The target is hydrogenase 3 maturation protease from Clostridiaceae.

Target sequence: MAVKVISIGNILMGDDGVGIRVGERIKDYLEDRNIEFITGETDFQYCASKIQPGDFLFILDAAITGREPGDITVIPIENYIYKGNLYSQHGCSLITLINLYKKEVKGYIIAIEVEEIKFSLELSSLLQSKLNNITKEIIEIIKEVSKCNNL

Starting minibinder: GPEPPLVGFFRSEASAIQAAEEYEGARVVSMERIAVEDDDDPESDVYVERYLVRADNGRAVIVFIRRPDSDRN

This is the structural model for those sequences.
Amino acid sequence: MAVKVISIGNILMGDDGVGIRVGERIKDYLEDRNIEFITGETDFQYCASKIQPGDFLFILDAAITGREPGDITVIPIENYIYKGNLYSQHGCSLITLINLYKKEVKGYIIAIEVEEIKFSLELSSLLQSKLNNITKEIIEIIKEVSKCNNL
Amino acid sequence: GPEPPLVGFFRSEASAIQAAEEYEGARVVSMERIAVEDDDDPESDVYVERYLVRADNGRAVIVFIRRPDSDRN
Repeated sequence: MAVKVISIGNILMGDDGVGIRVGERIKDYLEDRNIEFITGETDFQYCASKIQPGDFLFILDAAITGREPGDITVIPIENYIYKGNLYSQHGCSLITLINLYKKEVKGYIIAIEVEEIKFSLELSSLLQSKLNNITKEIIEIIKEVSKCNNL
Repeated sequence: GPEPPLVGFFRSEASAIQAAEEYEGARVVSMERIAVEDDDDPESDVYVERYLVRADNGRAVIVFIRRPDSDRN
């Protein structure tokens, strides 16, 4: 069993890349704790190839749910597929593929509410202004969940 | 019993309640602040409150709400 953080999203589409941007900021923290960090972007086959049965996953992705930009929702992987509007932009694609390959895993999608998705190599100015706090909160989520799961 | 699951970090009570209701599939009936979380960063301009949120299905979840330091006191 290994703990892994997988960041997904399209860095060419503005806030859709927020999971990637957070991942870049926390990778030293993850390395110090022997947590494997995977920058998946939208290559879900690559992501699935890095996952083994029994792994514990944190999946970082963008969300559009009508909440406030920068809100962070923590979604158990087993609950994800059957919710109404998807909480995460890309999580369904990755989880579907993991299940297709019969890689039984536990973990969470950490979905970061965005302001806008458009062709841009940069986050929106609003989301950029919140990025330091978002990053701290995601580290706190990883710490809390790790304690609760004896990781 | 088991610890309530963490639902997320939100900037408003309205967003936190919405997320908790979606998580539980039930209506929220109470919110209780159970802690104030401070990260000891002297340059932090926010603090975080931890809430226990109870739903009408008898279950509870944890949410965090981020508050600006100006709301402290």

Every structure and every effect on binding described here is a computational prediction, not a measurement.

Round 1 tries Phe9Ser, and predicted binding is stronger. Position 9, in the binder's first strand, keeps its backbone hydrogen bond to target Ile72. The phenyl ring lies against target Ile72, Glu137, Glu140 and Ile141, whereas serine hydrogen-bonds to Glu137. A small hydroxyl probably suits this acidic neighbor better. Ser9 enters the working design.

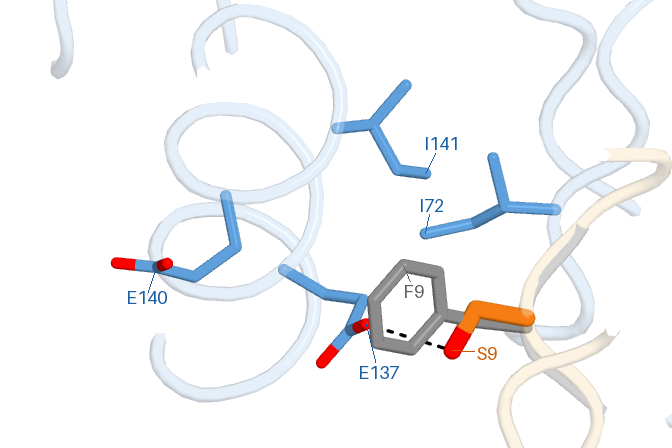
Phe9Ser, with the old side chain in gray, the new one in orange, and target Ile72, Glu137, Glu140 and Ile141 in blue. Each close-up shows one of several predicted models, with close polar atoms joined by dashes; only those that persist from model to model count as bonds in the text.

In round 2, Arg66Asp is computed to be unfavorable. The arginine, on the binder's fourth strand, rests against target Glu137. Aspartate puts a negative charge beside that carboxylate, so repulsion is the likely cost. Arg66 stays.

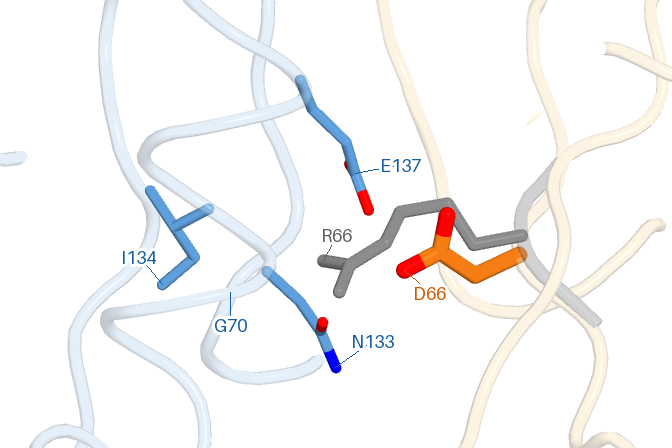
Arg66Asp beside target Gly70, Asn133, Ile134 and Glu137.

Phe64Gln, in round 3, underperforms by a wide margin in silico. Also on the fourth strand, phenylalanine leans on target Glu144, while glutamine only grazes Glu144 and Glu137. The target helix bearing them seems to favor a broad ring over a flexible amide.

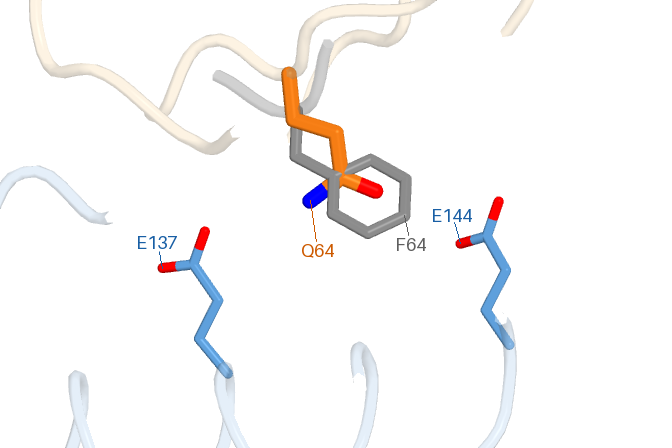
Phe64Gln with target Glu137 and Glu144.

Round 4 tests Ser9Asn, and the predicted effect is strongly negative. Asparagine keeps the backbone pairing with target Ile72 and still touches target Glu137, but lacks serine's hydrogen bond to it. That suggests the length and geometry of the donor matter, beyond polarity alone.

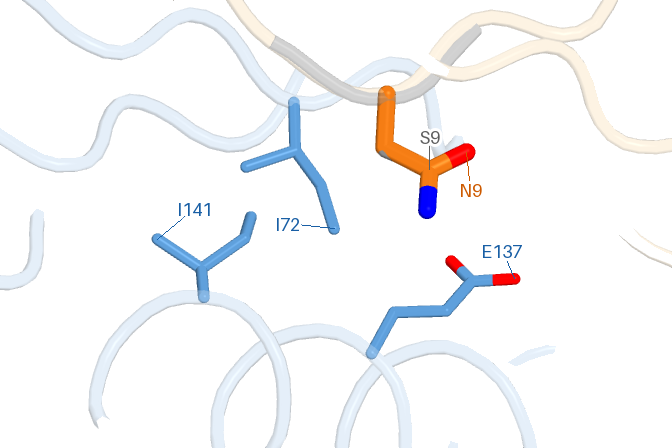
Ser9Asn near target Ile72, Glu137 and Ile141.

With Gly8Ile in round 5, predicted binding is much weaker. The glycine skims target Ile72, Thr73 and Val74, between two binder residues that pair with this strand through their backbones. The isoleucine variant cannot be placed reliably on the target, perhaps because a branched side chain forces the strands apart.

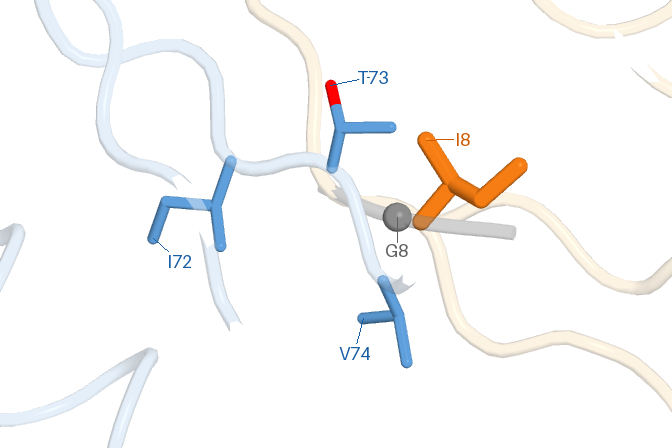
Gly8Ile laid onto the earlier design's pose, with target Ile72, Thr73 and Val74.

Round 6, Ser44Asp, leaves predicted binding essentially unchanged. This loop serine makes only glancing contact with target Asn133 and Lys136, and aspartate adds a salt bridge to the lysine. Binder Asp39 and Asp41 already pair with that charge, which may make another acid redundant. The working design keeps Ser44.

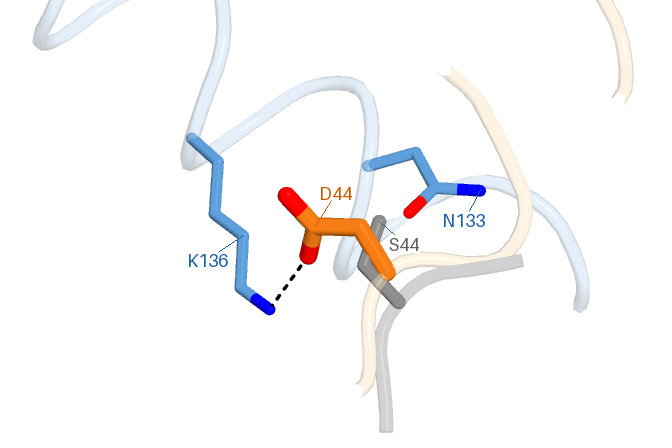
Ser44Asp with target Asn133 and Lys136.

Leu6Lys is computed to be highly unfavorable in round 7. From a loop before the binder's first strand, leucine reaches target Val74, Ile141 and Glu144. With lysine, no dependable binding arrangement emerges. Burying a charge against the two hydrophobic residues plausibly outweighs any attraction to the glutamate.

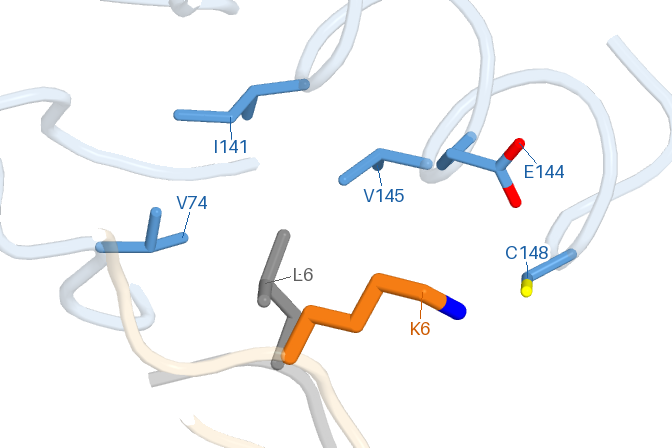
Leu6Lys among target Val74, Ile141, Glu144, Val145 and Cys148.

Round 8 brings Ser15Lys, with a large negative predicted effect. Serine, in the binder's helix, touches target Arg67 and hydrogen-bonds to target Asp71. The lysine variant's placement is too uncertain to read contacts from, though a long cation may fit poorly so near the arginine.

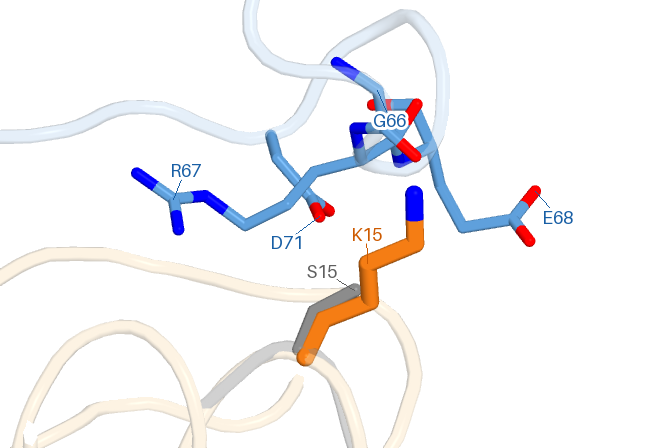
Ser15Lys laid onto the earlier design's pose, with target Gly66, Arg67, Glu68 and Asp71.

In round 9, Phe64Trp outperforms the working design in silico. Where phenylalanine meets only target Glu144, tryptophan spans Glu137, Glu140, Ile141 and Glu144. Binder Leu6 loses contact with target Val74 and Glu144, but wider coverage of the helix apparently more than compensates, in line with glutamine's poor showing here. Trp64 is carried forward.

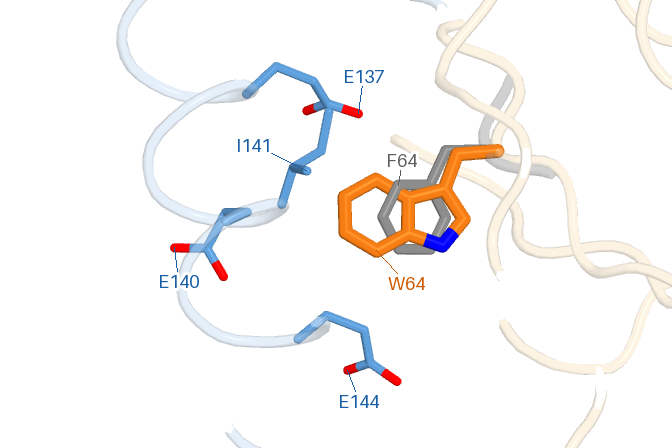
Phe64Trp against target Glu137, Glu140, Ile141 and Glu144.

Gly8Leu, in round 10, makes predicted binding far weaker. Glycine lies lightly along target Ile72 through Val74, and leucine, like isoleucine, yields no trustworthy complex. Since the two branch differently, bulk itself is the likelier problem.

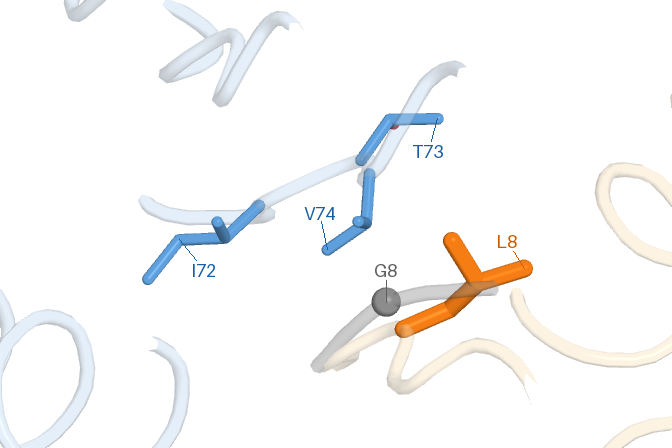
Gly8Leu laid onto the earlier design's pose, with target Ile72, Thr73 and Val74.

Round 11 tests Arg11Lys, which is computed to be neutral. At this binder loop position, both residues hydrogen-bond through the backbone to target Asp71 and sit near the like charge of target Lys130. Lysine adds contact with target Glu68, while binder Asp39 loses its salt bridge to target Lys136. Gains and losses may cancel, and Arg11 stays.

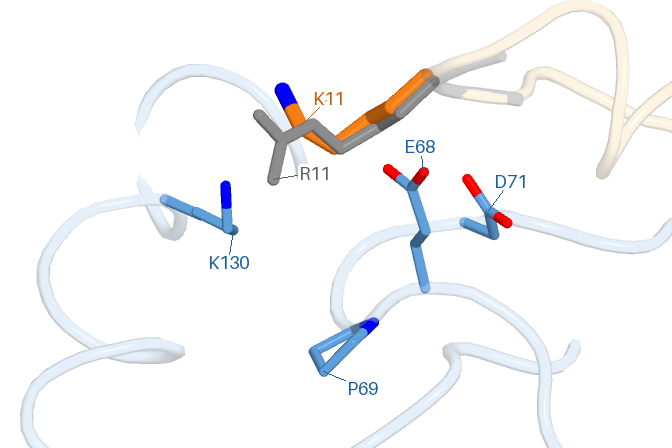
Arg11Lys near target Glu68, Pro69, Asp71 and Lys130.

For Arg66Thr in round 12, the predicted effect is positive. Threonine gives up arginine's hydrogen bond to the backbone of target Gly70 and forms one with target Glu137. Binder Arg11 now takes over the Gly70 bond, makes a salt bridge with Glu137 and is no longer close to target Lys130. The shorter side chain may help partly by making room for this rearrangement. Thr66 joins the working design.

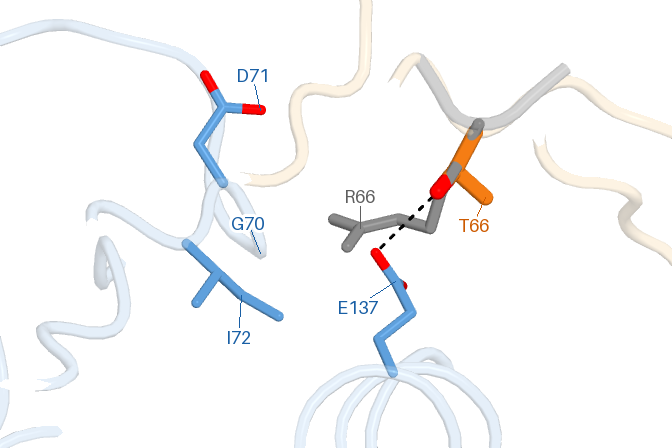
Arg66Thr with target Gly70, Asp71, Ile72 and Glu137.

Phe10Val underperforms heavily in silico in round 13. Both side chains, on the binder's first strand, touch target Asp71, so the direct contacts do not explain the drop. Binder Arg11 is again near target Lys130, hinting that the ring may support the local structure.

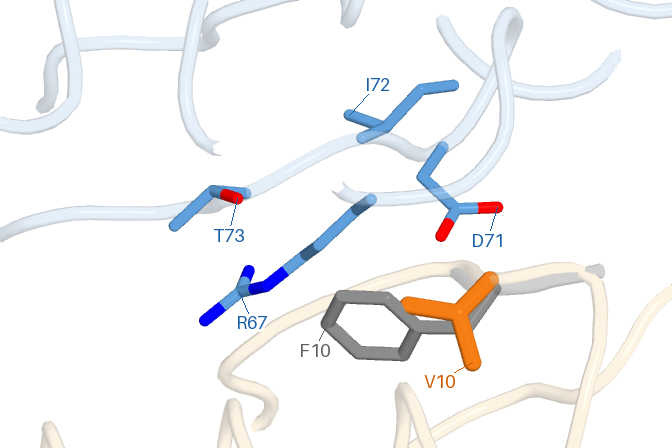
Phe10Val beside target Arg67, Asp71, Ile72 and Thr73.

Round 14 tries Glu3Leu, and predicted binding holds about level. Near the binder's amino terminus, either residue just brushes target Cys148, probably too lightly for its chemistry to matter. The edit is not kept.

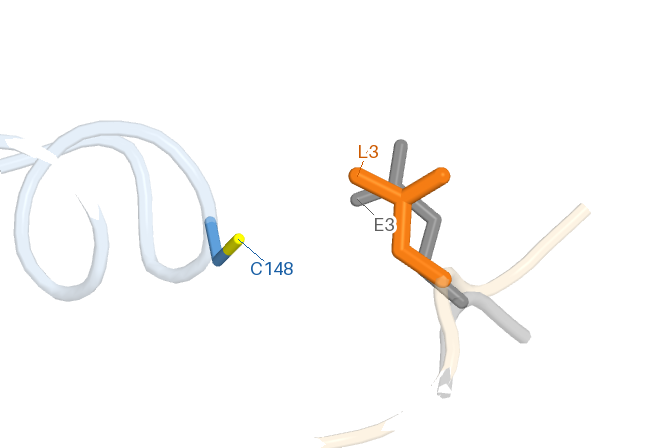
Glu3Leu near target Cys148.

Ser15Arg, in round 15, is computed to be very unfavorable. Arginine lies against target Arg67, another cation, and forfeits serine's hydrogen bond to target Asp71. Binder Gln18 also loses touch with Arg67. Together with the lysine result, this points to a site suited to a short, neutral donor.

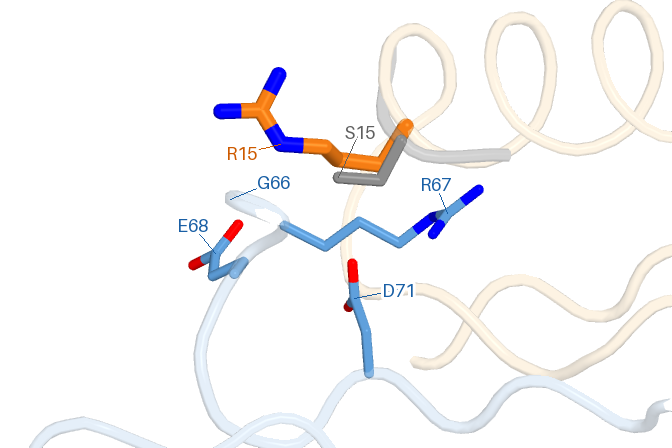
Ser15Arg with target Gly66, Arg67, Glu68 and Asp71.

In round 16, Leu6Ala sharply weakens predicted binding. Leucine contacts target Ile141, whereas alanine scarcely reaches target Val74 and Val145. The hydrogen bond from binder Ser15 to target Asp71 disappears as well. With lysine also disfavored, position 6 appears to need both reach and hydrophobicity.

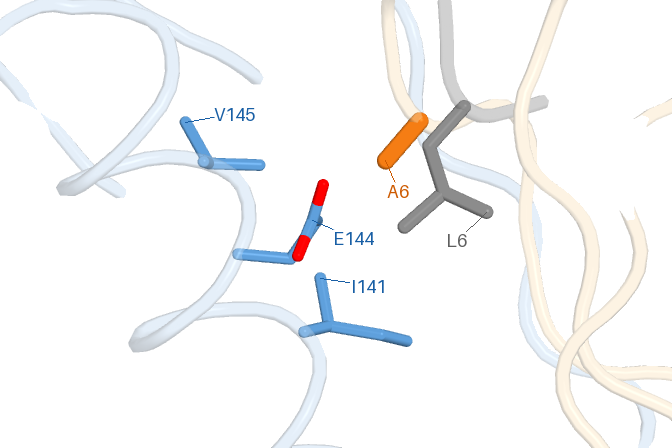
Leu6Ala facing target Ile141, Glu144 and Val145.

Round 17, Arg11Asn, has a negative predicted effect. Asparagine keeps the backbone hydrogen bond to target Asp71 and adds one from its side chain, but loses arginine's contacts with target Glu68 and Gly70 and the salt bridge to Glu137. Length and positive charge, both shared by the tolerated lysine, seem to count here.

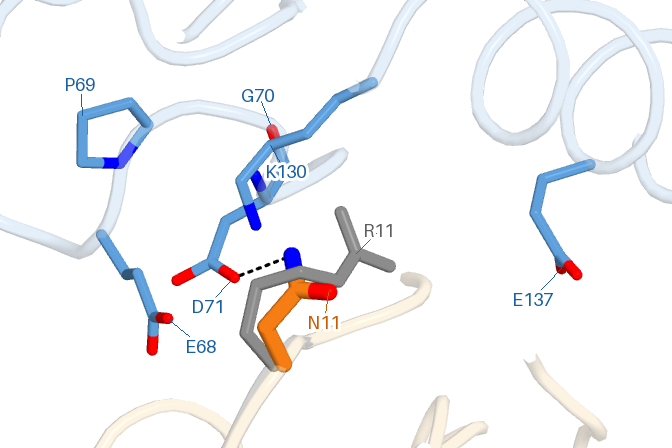
Arg11Asn among target Glu68, Gly70, Asp71, Lys130 and Glu137.

With Ala19Lys in round 18, the variant greatly underperforms in silico. Alanine, in the binder's helix, has only faint contact with target Arg67. Lysine extends to target Thr73 and Tyr87, while binder Gln18 parts from Arg67. These contacts do not clearly account for the loss, though crowding or partial burial of the charge could.

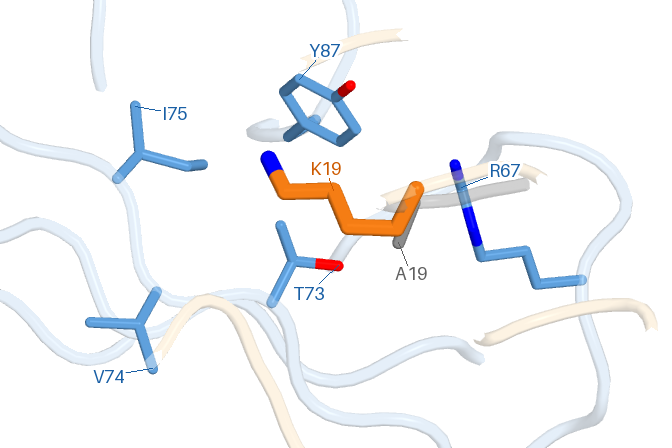
Ala19Lys near target Arg67, Thr73 and Tyr87.

Round 19 tests Ser9Arg, and predicted binding is weaker. Arginine preserves the backbone pairing with target Ile72 and replaces serine's hydrogen bond to target Glu137 with a salt bridge. However, binder Arg11 ends up near target Lys130, and binder Asp45 and Val46 lose hold of target Asn133. The larger residue probably disturbs more than its charge repays, and Ser9 stays.

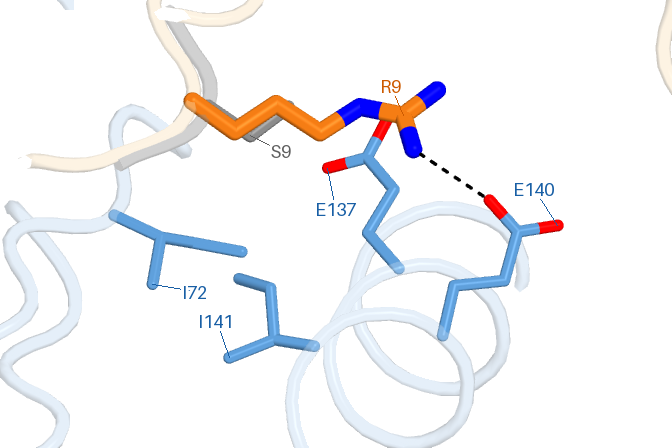
Ser9Arg with target Ile72, Glu137, Glu140 and Ile141.

The best design of the series carries Phe9Ser/Phe64Trp/Arg66Thr, and its predicted binding is far stronger than that of the start, with a confidently modelled interface.

Final sequence: GPEPPLVGSFRSEASAIQAAEEYEGARVVSMERIAVEDDDDPESDVYVERYLVRADNGRAVIVWITRPDSDRN

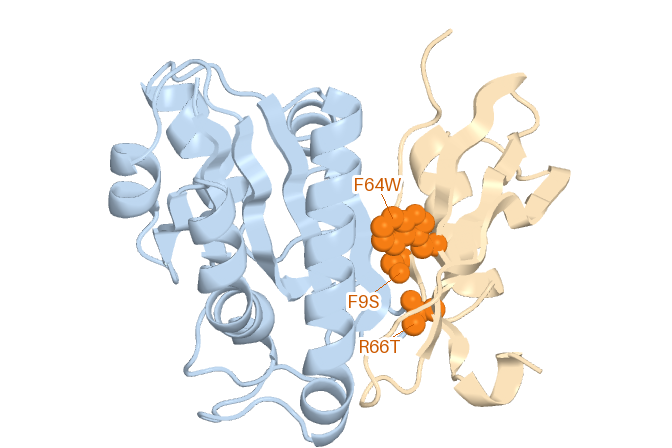
The final complex, with the target in pale blue, the binder in pale orange, and side chains that differ from the start as orange spheres.

The predictions favor a binder that pairs its backbone with target Val74 and Ile72 through positions 7 and 9, with glycine between them and phenylalanine at 10. Around target Ile141, they favor substantial nonpolar surface, supplied by binder Leu6 and Trp64. Target Glu137 is best served by small hydroxyl side chains at binder positions 9 and 66 and a long cation at 11, while target Asp71 takes a hydrogen bond from binder Ser15. Salt bridges flank this core, from binder Glu22 to target Arg67, binder Asp39 and Asp41 to target Lys136, and binder Arg50 to target Glu144, although no round edits those residues.

On the binder, the predictions argue against bulk at 8, long cations at 9, 15 or 19, an acid at 66, lysine or alanine at 6, valine at 10, and amides at 9, 11 or 64. An extra salt bridge is no guarantee of a computed gain: charge seems to help only where the side chain also fits among its neighbors.